# Two helices on the sheet of NTF2-related export protein

The binder covers a surface of NTF2-related export protein formed mostly by β-strands, with a short loop at one side. Nonpolar side chains lie there among polar and charged ones. The binder is a 63-residue miniprotein that meets this surface with two helices.

Target sequence: MAASVGFKTSVDQACRAAEEFVNIYYEIMDKRRRSLTRLYLDKAALIWNGNVVTGPEALTNFFEMLPSSEFQVNMLDCQPVHEQATQSQTTVLVVTSGTVKFEGNRKHYFNQSFLLTAQSTPDHTVWKIASDCFRFQDWATS

Starting binder: SEREREREEAKQILRIFLATIIFAFEQRLKQNGGKISSRIRRLFFQSIRNIIRQYIAVERRFQ

The two are predicted to dock like this:
């Protein structure tokens, strides 16, 4: 097995797909907020600035109560971190940082961490959020 | 106590995130022969800091 070449190519492909998913996440967050919960697994949990939100009803209510947002992702990296024995499901960590402006509030720096699942079928791959951790950073000193 | 259960569940999720981020950073180093750009290293550090701050906030919110 050409482990070094094959492994790096597989990791690069998974990360490209995960990056695309997360870019779509922020687009939906900004422009189609009501659809955002569809990206989460039913048992997914969100921890948002110390607030714990679990389940699709709670997530929908929480996201709809947030003001309109303008996200700008400045840094993103991802790493596959677990592969199920069936080989049809992969867990990918994505970490992001950047800025967000919620209507009526000042611009904030943020960090977010996602645990994503990727379930492959013969036709396509289904991406969902299993866990999500979001926090505003302190004000930048620059 | 519902609040205590929610707090403990959140803390467990955060412990899993912390372990996972540390594991991911180690895997990134291994894949790249010990070389990681300063931008990527800072992102992982900030992510670890984020998890720790969330843990503290969860403790305070449920007190």
């Amino acid at each position: 097995m050409a482990a070094s070449v094959g492994f790096k190519t597989s990791v690069d492909q998974a990360c490209r797909a995960a990056e695309e998913f997360v870019n779509i996440y922020y687009e939906i967050m900004d422009k189609r907020r009501r659809s955002l919960t569809r990206l989460y697994l039913d048992k997914a949990a969100l921890i948002w600035n110390g607030n714990v939100v679990t389940g699709p009803e709670a997530l929908t209510n929480f996201f709809e109560m947030l003001p309109s947002s303008e996200f700008q992702v400045n840094m993103l990296d991802c790493q596959p971190v677990h592969e199920q024995a069936t080989q049809s499901q992969t867990t990918v960590l994505v970490v992001t940082s950047g800025t967000v402006k919620f209507e009526g509030n000042r611009k904030h720096y943020f960090n977010q961490s996602f645990l994503l699942t990727a379930q492959s079928t013969p036709d396509h791959t289904v991406w969902k959020i299993a866990s999500d951790c979001f926090r505003f950073q302190d004000w930048a000193t620059s | 106590s519902e609040r205590e259960r929610e707090r403990e569940e959140a803390k467990q999720i955060l412990r899993i995130f912390l372990a996972t981020i540390i594991f991911a950073f180690e895997q990134r180093l291994k894949q790249n022969g010990g070389k990681i750009s300063s931008r990527i290293r800072r992102l992982f550090f900030q992510s670890i800091r984020n998890i720790i701050r969330q843990y503290i906030a969860v403790e305070r919110r449920f007190q």

All structures and binding outcomes here come from computation, and none has been measured. Each round mutates the binder and compares the result with the parent sequence, meaning the best design so far.

## The sheet's edge and centre

Round 1: what happens on changing glutamine 46 to lysine, in helix 2?

Prediction: the mutation is damaging. Gln46 only grazes the target's Ser97, Asn111 and Gln137, and lysine grazes just the latter two. So small a shift does not explain the setback.

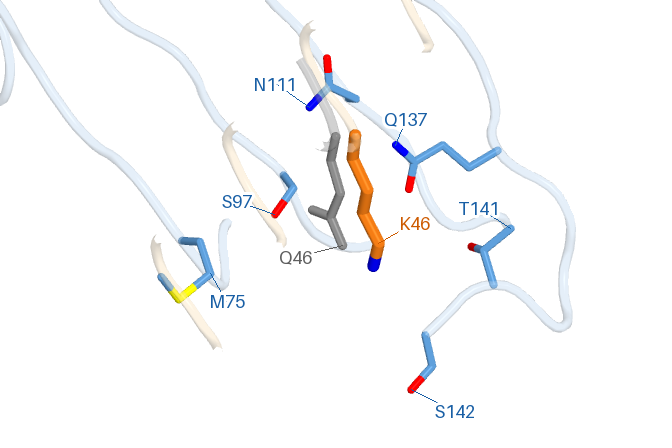
Glutamine 46 to lysine near the target's Ser97, Asn111 and Gln137, with the old side chain gray, the new one orange and target residues blue. The close-ups each come from a single predicted structure, whose polar contacts are dashed; only those that persist from model to model count as bonds in the text.

Round 2: what about phenylalanine 17 to valine, in helix 1?

Prediction: this one is tolerated. Phe17 spreads across the target's Ser113 to Leu115 and Ser131 to Cys133, while valine reaches only Leu115 and Cys133. A large nonpolar ring seems dispensable on this partly polar patch. The parent sequence stays, as it does after any tie.

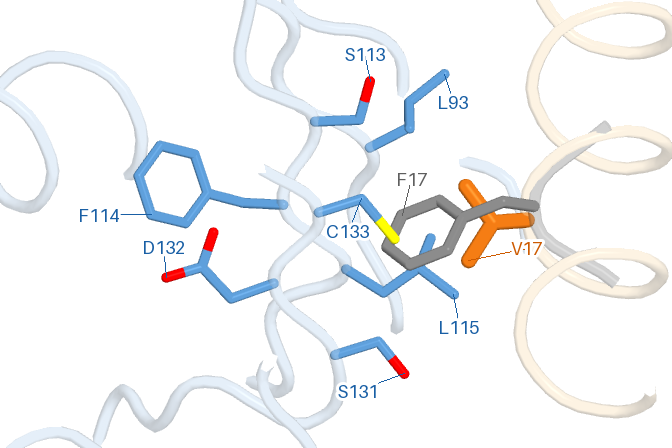
Phenylalanine 17 to valine, with the target's Ser113, Leu115 and Cys133.

Round 3: how do phenylalanine 17 to tyrosine, arginine 39 to histidine, leucine 43 to tyrosine and arginine 53 to lysine fare together?

Prediction: they are severely damaging, and the binder cannot be placed reliably. In the parent sequence, Arg39 and Leu43 lie against the target's Met75, and Arg53 pairs with its Asp138. Tyrosine may crowd the sheet at 17 or 43, but no single mutation can be blamed.

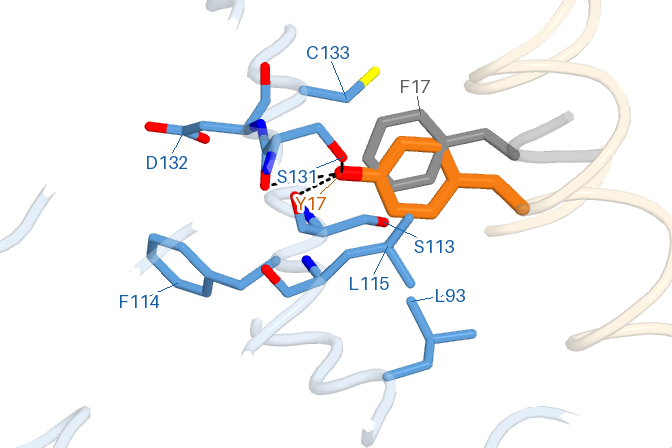
Phenylalanine 17 to tyrosine, with the target's Ser113, Leu115 and Ser131.

## Around the target's Asp77

Round 4: what follows from arginine 28 to lysine, in helix 1?

Prediction: lysine is advantageous, and joins the parent sequence. It keeps arginine's salt bridge to the target's Asp77 and adds hydrogen bonds to Gln79 and the backbone of Cys78. Its compact charged tip probably fits among these acceptors better than arginine's broad one.

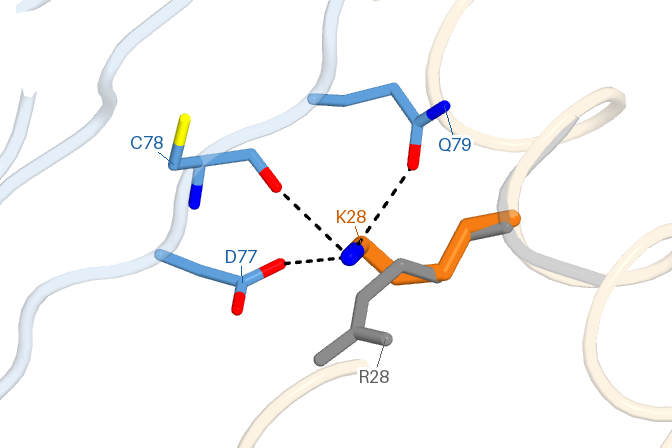
Arginine 28 to lysine, with the target's Asp77, Cys78 and Gln79.

Round 5: and phenylalanine 44 to tyrosine, in helix 2?

Prediction: the mutation is advantageous and is carried forward. The ring still rests on the target's Asp77 and Val95, and the new hydroxyl donates a hydrogen bond to Asp77. The gain plausibly comes from satisfying that carboxylate without sacrificing packing.

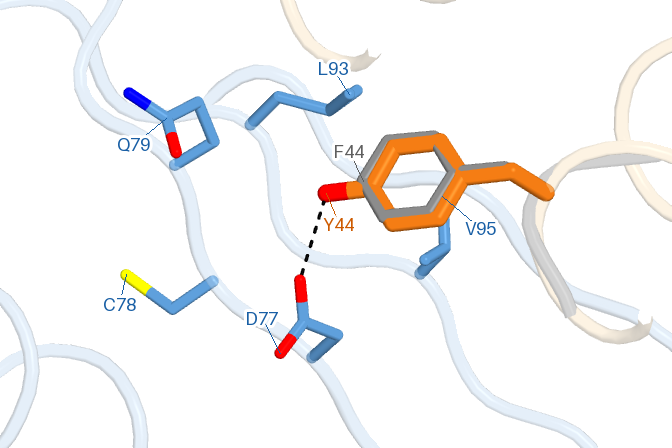
Phenylalanine 44 to tyrosine, with the target's Asp77 and Val95.

## The strands around the target's Cys133 and Gln137

Round 6: what does glutamine 46 to glutamate do?

Prediction: it is tolerated, with no net change. Glutamate turns a glancing contact with the target's Gln137 into a hydrogen bond. The binder's Asn50 loses its own bond to that residue, which may cancel the benefit.

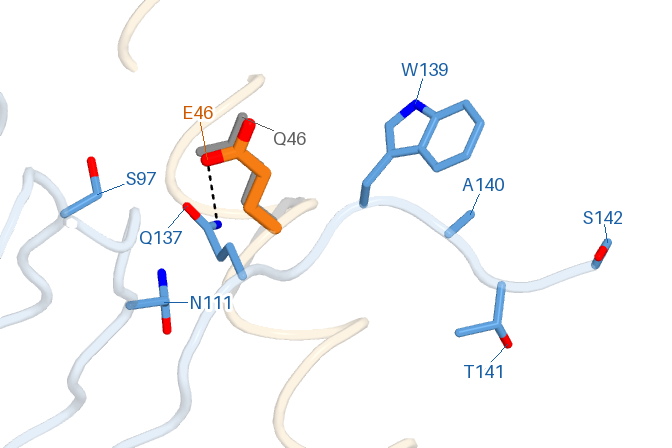
Glutamine 46 to glutamate, with the target's Asn111, Gln137 and Trp139.

Round 7: what of phenylalanine 17 to histidine, asparagine 50 to alanine, glutamine 54 to asparagine and phenylalanine 62 to tyrosine?

Prediction: the set is advantageous, and all four enter the parent sequence. His17 covers the same patch as phenylalanine while hydrogen bonding to the target's Ser113 and Ser131. Ala50 gives up the bond to Gln137 but stays against Asn111 and Arg135. Asn54 keeps glutamine's bonds to the target backbone at Gly50 and Phe134 and adds Asn49. Position 62 makes no lasting contact either way. Histidine's match to the serines is an appealing explanation, but the credit belongs to the group.

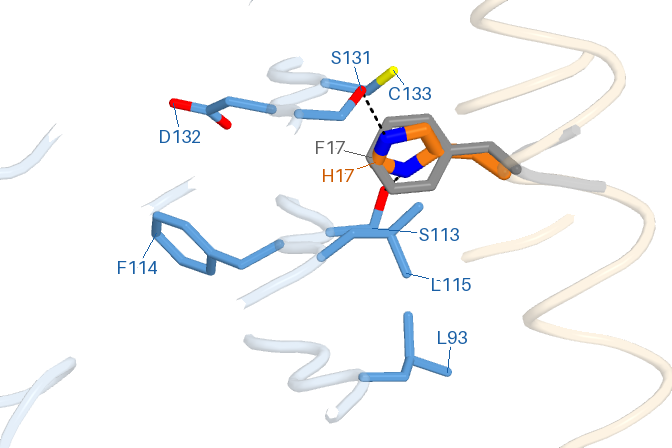
Phenylalanine 17 to histidine, with the target's Ser113, Ser131 and Cys133.

Round 8: how does the binder take glutamate 9 to glutamine, alanine 50 to arginine, arginine 53 to glutamine and alanine 57 to phenylalanine?

Prediction: together they are tolerated. Gln9 and Arg50 gain hydrogen bonds to the target's Thr54 and Asn111 respectively, and Phe57 settles on its Gly50. Gln53 removes a positive charge beside the target's Arg135 but loses the bond to Gln137. Gains and losses appear to balance.

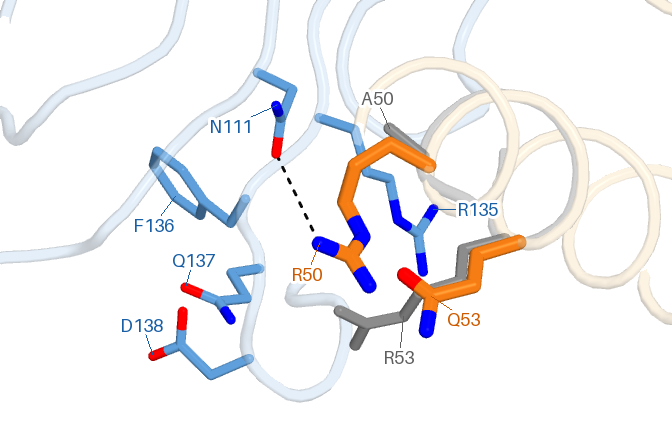
Alanine 50 to arginine and arginine 53 to glutamine, with the target's Asn111, Arg135 and Gln137.

Round 9: what about arginine 53 to phenylalanine alone?

Prediction: the swap is neutral. The ring lies against the target's Arg135 and Trp139. Losing the Gln137 hydrogen bond may be offset by this packing and by relief from like-charge repulsion.

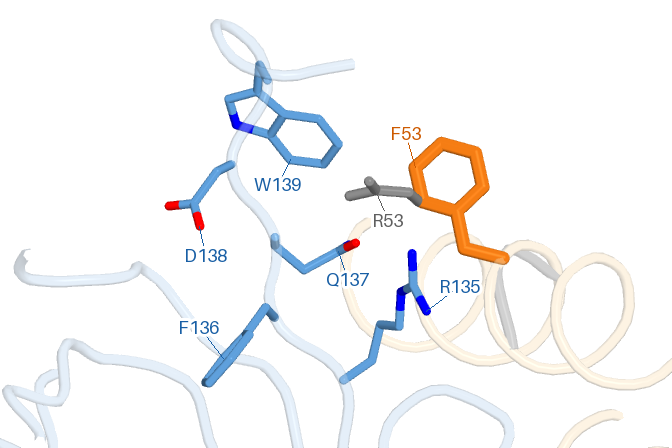
Arginine 53 to phenylalanine, with the target's Arg135, Gln137 and Trp139.

## Along both helices

Round 10: what comes of phenylalanine 23 to tryptophan, isoleucine 40 to histidine, arginine 49 to tyrosine and alanine 57 to asparagine?

Prediction: all four together are tolerated. Trp23 extends from the target's Val81 onto Gln79 and Pro80, and His40 reaches Met75 as well as Asp77. Tyr49 trades a hydrogen bond with Gln137 for contact with Trp139, while position 57 stays marginal. The wider coverage brings no predicted gain.

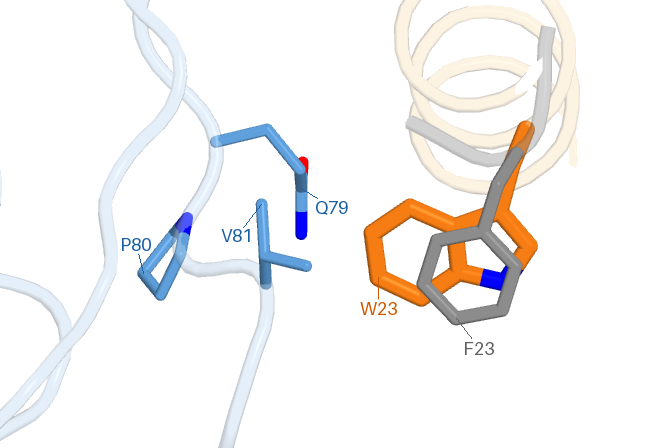
Phenylalanine 23 to tryptophan, with the target's Gln79, Pro80 and Val81.

Round 11: and histidine 17 to proline, glutamine 31 to methionine, isoleucine 40 to histidine and valine 58 to histidine?

Prediction: this combination is severely damaging. Pro17 touches only the target's Cys133, and the serine bonds vanish. Met31 remains peripheral, His40 sits as in round 10, and His58 bonds to the backbone of the target's Gly50. Since valine was tolerated at 17 despite reduced contact, proline's tendency to break helices is the likelier cause, though it is not tested alone.

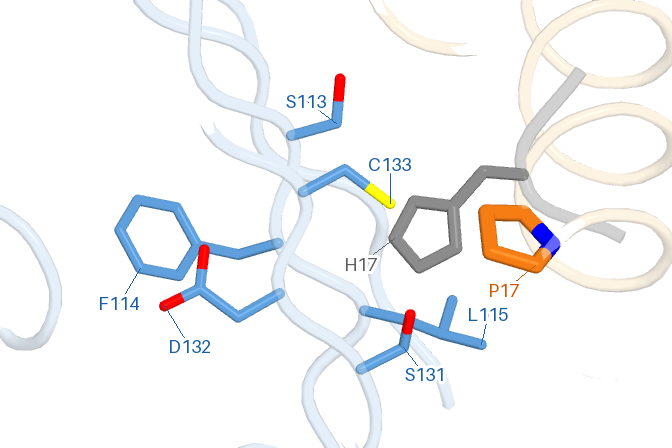
Histidine 17 to proline, with the target's Ser113, Ser131 and Cys133.

Round 12: what happens with glutamate 9 to leucine, alanine 10 to leucine, isoleucine 13 to valine and phenylalanine 23 to leucine?

Prediction: these helix 1 mutations are damaging. Leu9 finds no steady partner, and Leu10 stays on the target's Val52. The shorter Val13 loses the target's Ile47, and Leu23 loses its Val81. Thinner nonpolar packing at these separate spots may be responsible.

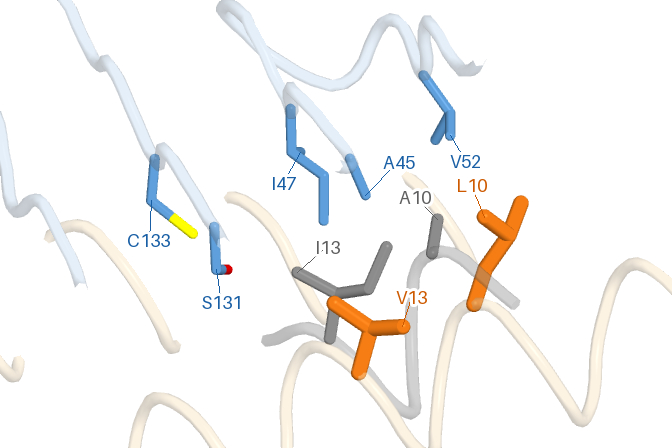
Isoleucine 13 to valine and alanine 10 to leucine, with the target's Ala45, Ile47 and Val52.

Round 13: how do arginine 49 to glutamate, alanine 50 to arginine, arginine 53 to methionine and alanine 57 to glycine fare?

Prediction: the result is damaging. Positions 49 and 53 both lose hydrogen bonds to the target's Gln137. Arg50 bonds to the backbone there but brings its charge close to Arg135. Because Arg50 also appears in the tolerated round 8, the cost may lie elsewhere, perhaps in the barely engaged Gly57 loosening helix 2.

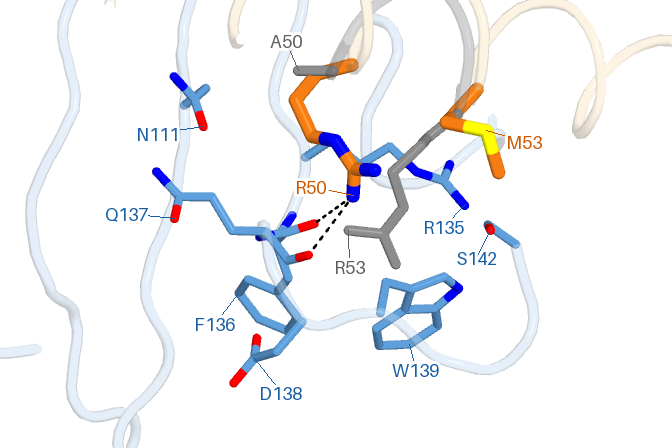
Alanine 50 to arginine and arginine 53 to methionine, with the target's Arg135, Phe136 and Gln137.

Round 14: what does phenylalanine 23 to tyrosine do?

Prediction: tyrosine is tolerated. Either ring rests on the target's Val81, and the hydroxyl gains no partner, unlike the one at position 44.

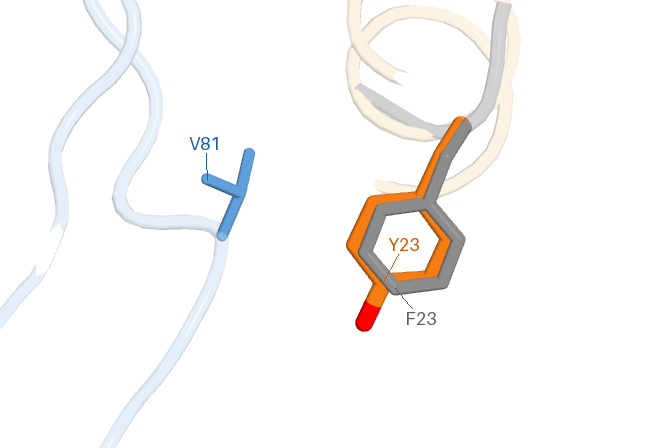
Phenylalanine 23 to tyrosine, with the target's Val81.

## The loop and the flanks of the sheet

Round 15: what follows from asparagine 54 to methionine, in helix 2?

Prediction: there is essentially no change. Methionine replaces hydrogen bonds to the target backbone at Asn49, Gly50 and Phe134 with packing against the same residues. Filling this space apparently serves about as well as bonding within it.

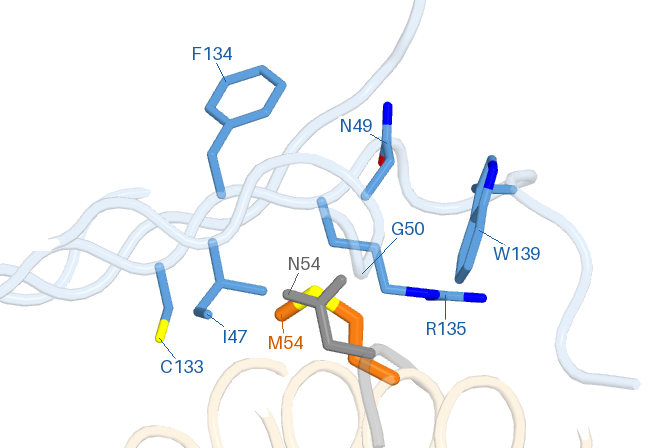
Asparagine 54 to methionine, with the target's Asn49, Gly50 and Phe134.

Round 16: what of alanine 24 to asparagine, leucine 43 to methionine, tyrosine 44 to glutamate and valine 58 to leucine?

Prediction: the group is damaging. Asn24 adds a bond to the backbone of the target's Pro80, Met43 keeps most of leucine's contacts, and Leu58 only brushes the target's Gly50. Glu44 loses hold of Asp77 and Val95. Replacing a well-seated ring with an acid near another acid is a plausible, though unisolated, cause.

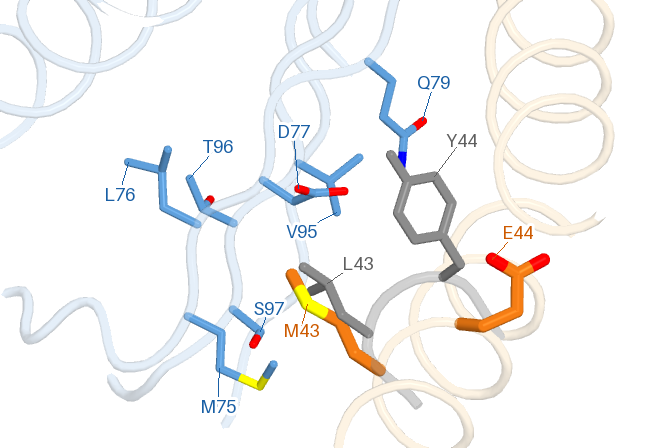
Leucine 43 to methionine and tyrosine 44 to glutamate, with the target's Met75, Asp77 and Val95.

Round 17: and glutamine 46 to asparagine?

Prediction: it is tolerated. Where glutamine hardly engages the target, asparagine packs against its Trp139 and hydrogen bonds to it. As in round 6, an extra bond at this edge seems worth little.

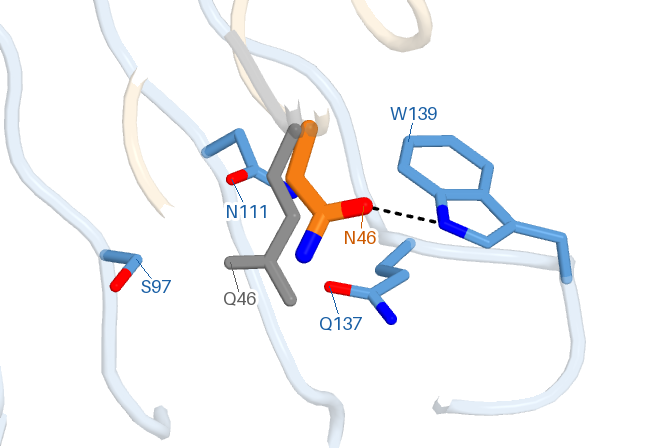
Glutamine 46 to asparagine, with the target's Gln137 and Trp139.

Round 18: what about threonine 20 to phenylalanine, in helix 1?

Prediction: the larger residue is tolerated. It keeps the target's Val81 and Leu115 but loses Leu93, and the binder's Lys28 loses its bond to Gln79. The patch seems to accept bulk without rewarding it.

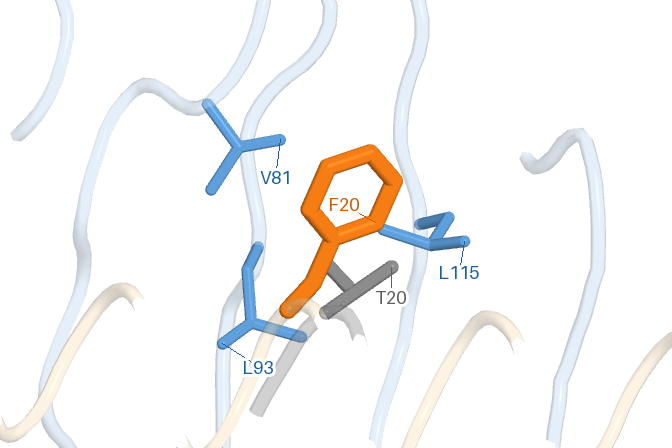
Threonine 20 to phenylalanine, with the target's Val81, Leu93 and Leu115.

Round 19: what does glutamine 31 to lysine do?

Prediction: the mutation is neutral. Glutamine only skims the target's Gln79 and lysine makes no steady contact, so this position probably contributes little.

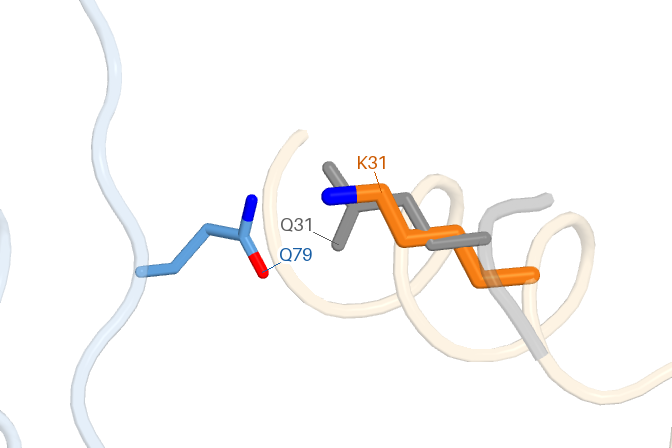
Glutamine 31 to lysine, with the target's Gln79.

## What the target wants

The best design is the one from round 7, carrying His17, Lys28, Tyr44, Ala50, Asn54 and Tyr62. It is predicted to bind far better than the starting binder, with a confidently modelled interface.

Final binder: SEREREREEAKQILRIHLATIIFAFEQKLKQNGGKISSRIRRLYFQSIRAIIRNYIAVERRYQ

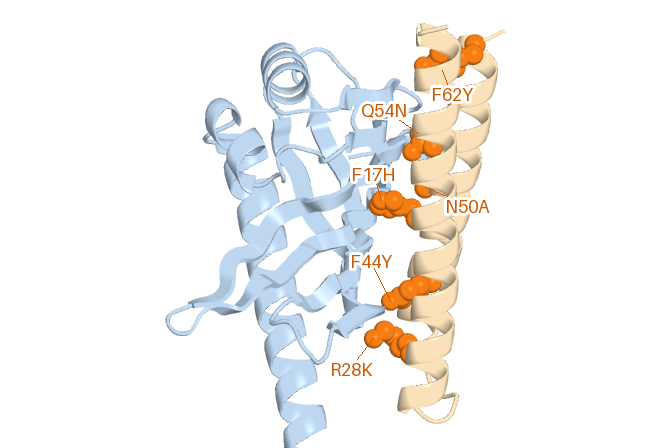
The final complex, with the target pale blue, the binder pale orange and side chains that differ from the start as orange spheres.

The predictions most clearly favor giving the target's Asp77 both a lysine at binder position 28 and a tyrosine at 44, each advantageous alone. At 17 they favor a helix-compatible residue, with histidine matching the target's serines in the best design. Position 54 can either bond to the loop or pack against it.

Around these, the favored design keeps nonpolar contacts: the binder's Ile13 and Leu14 on the target's Ile47, Ile21 and Leu43 on its Val95, and an aromatic ring at 23 on its Val81. Binder positions 20, 31 and 53 accept substitution, but without predicted gain.

The predictions argue against lysine at 46. Less certainly, since these come from grouped mutations, they discourage proline at 17, glutamate at 44, glycine at 57, tyrosines at 17 and 43 together, and smaller side chains at 13 and 23.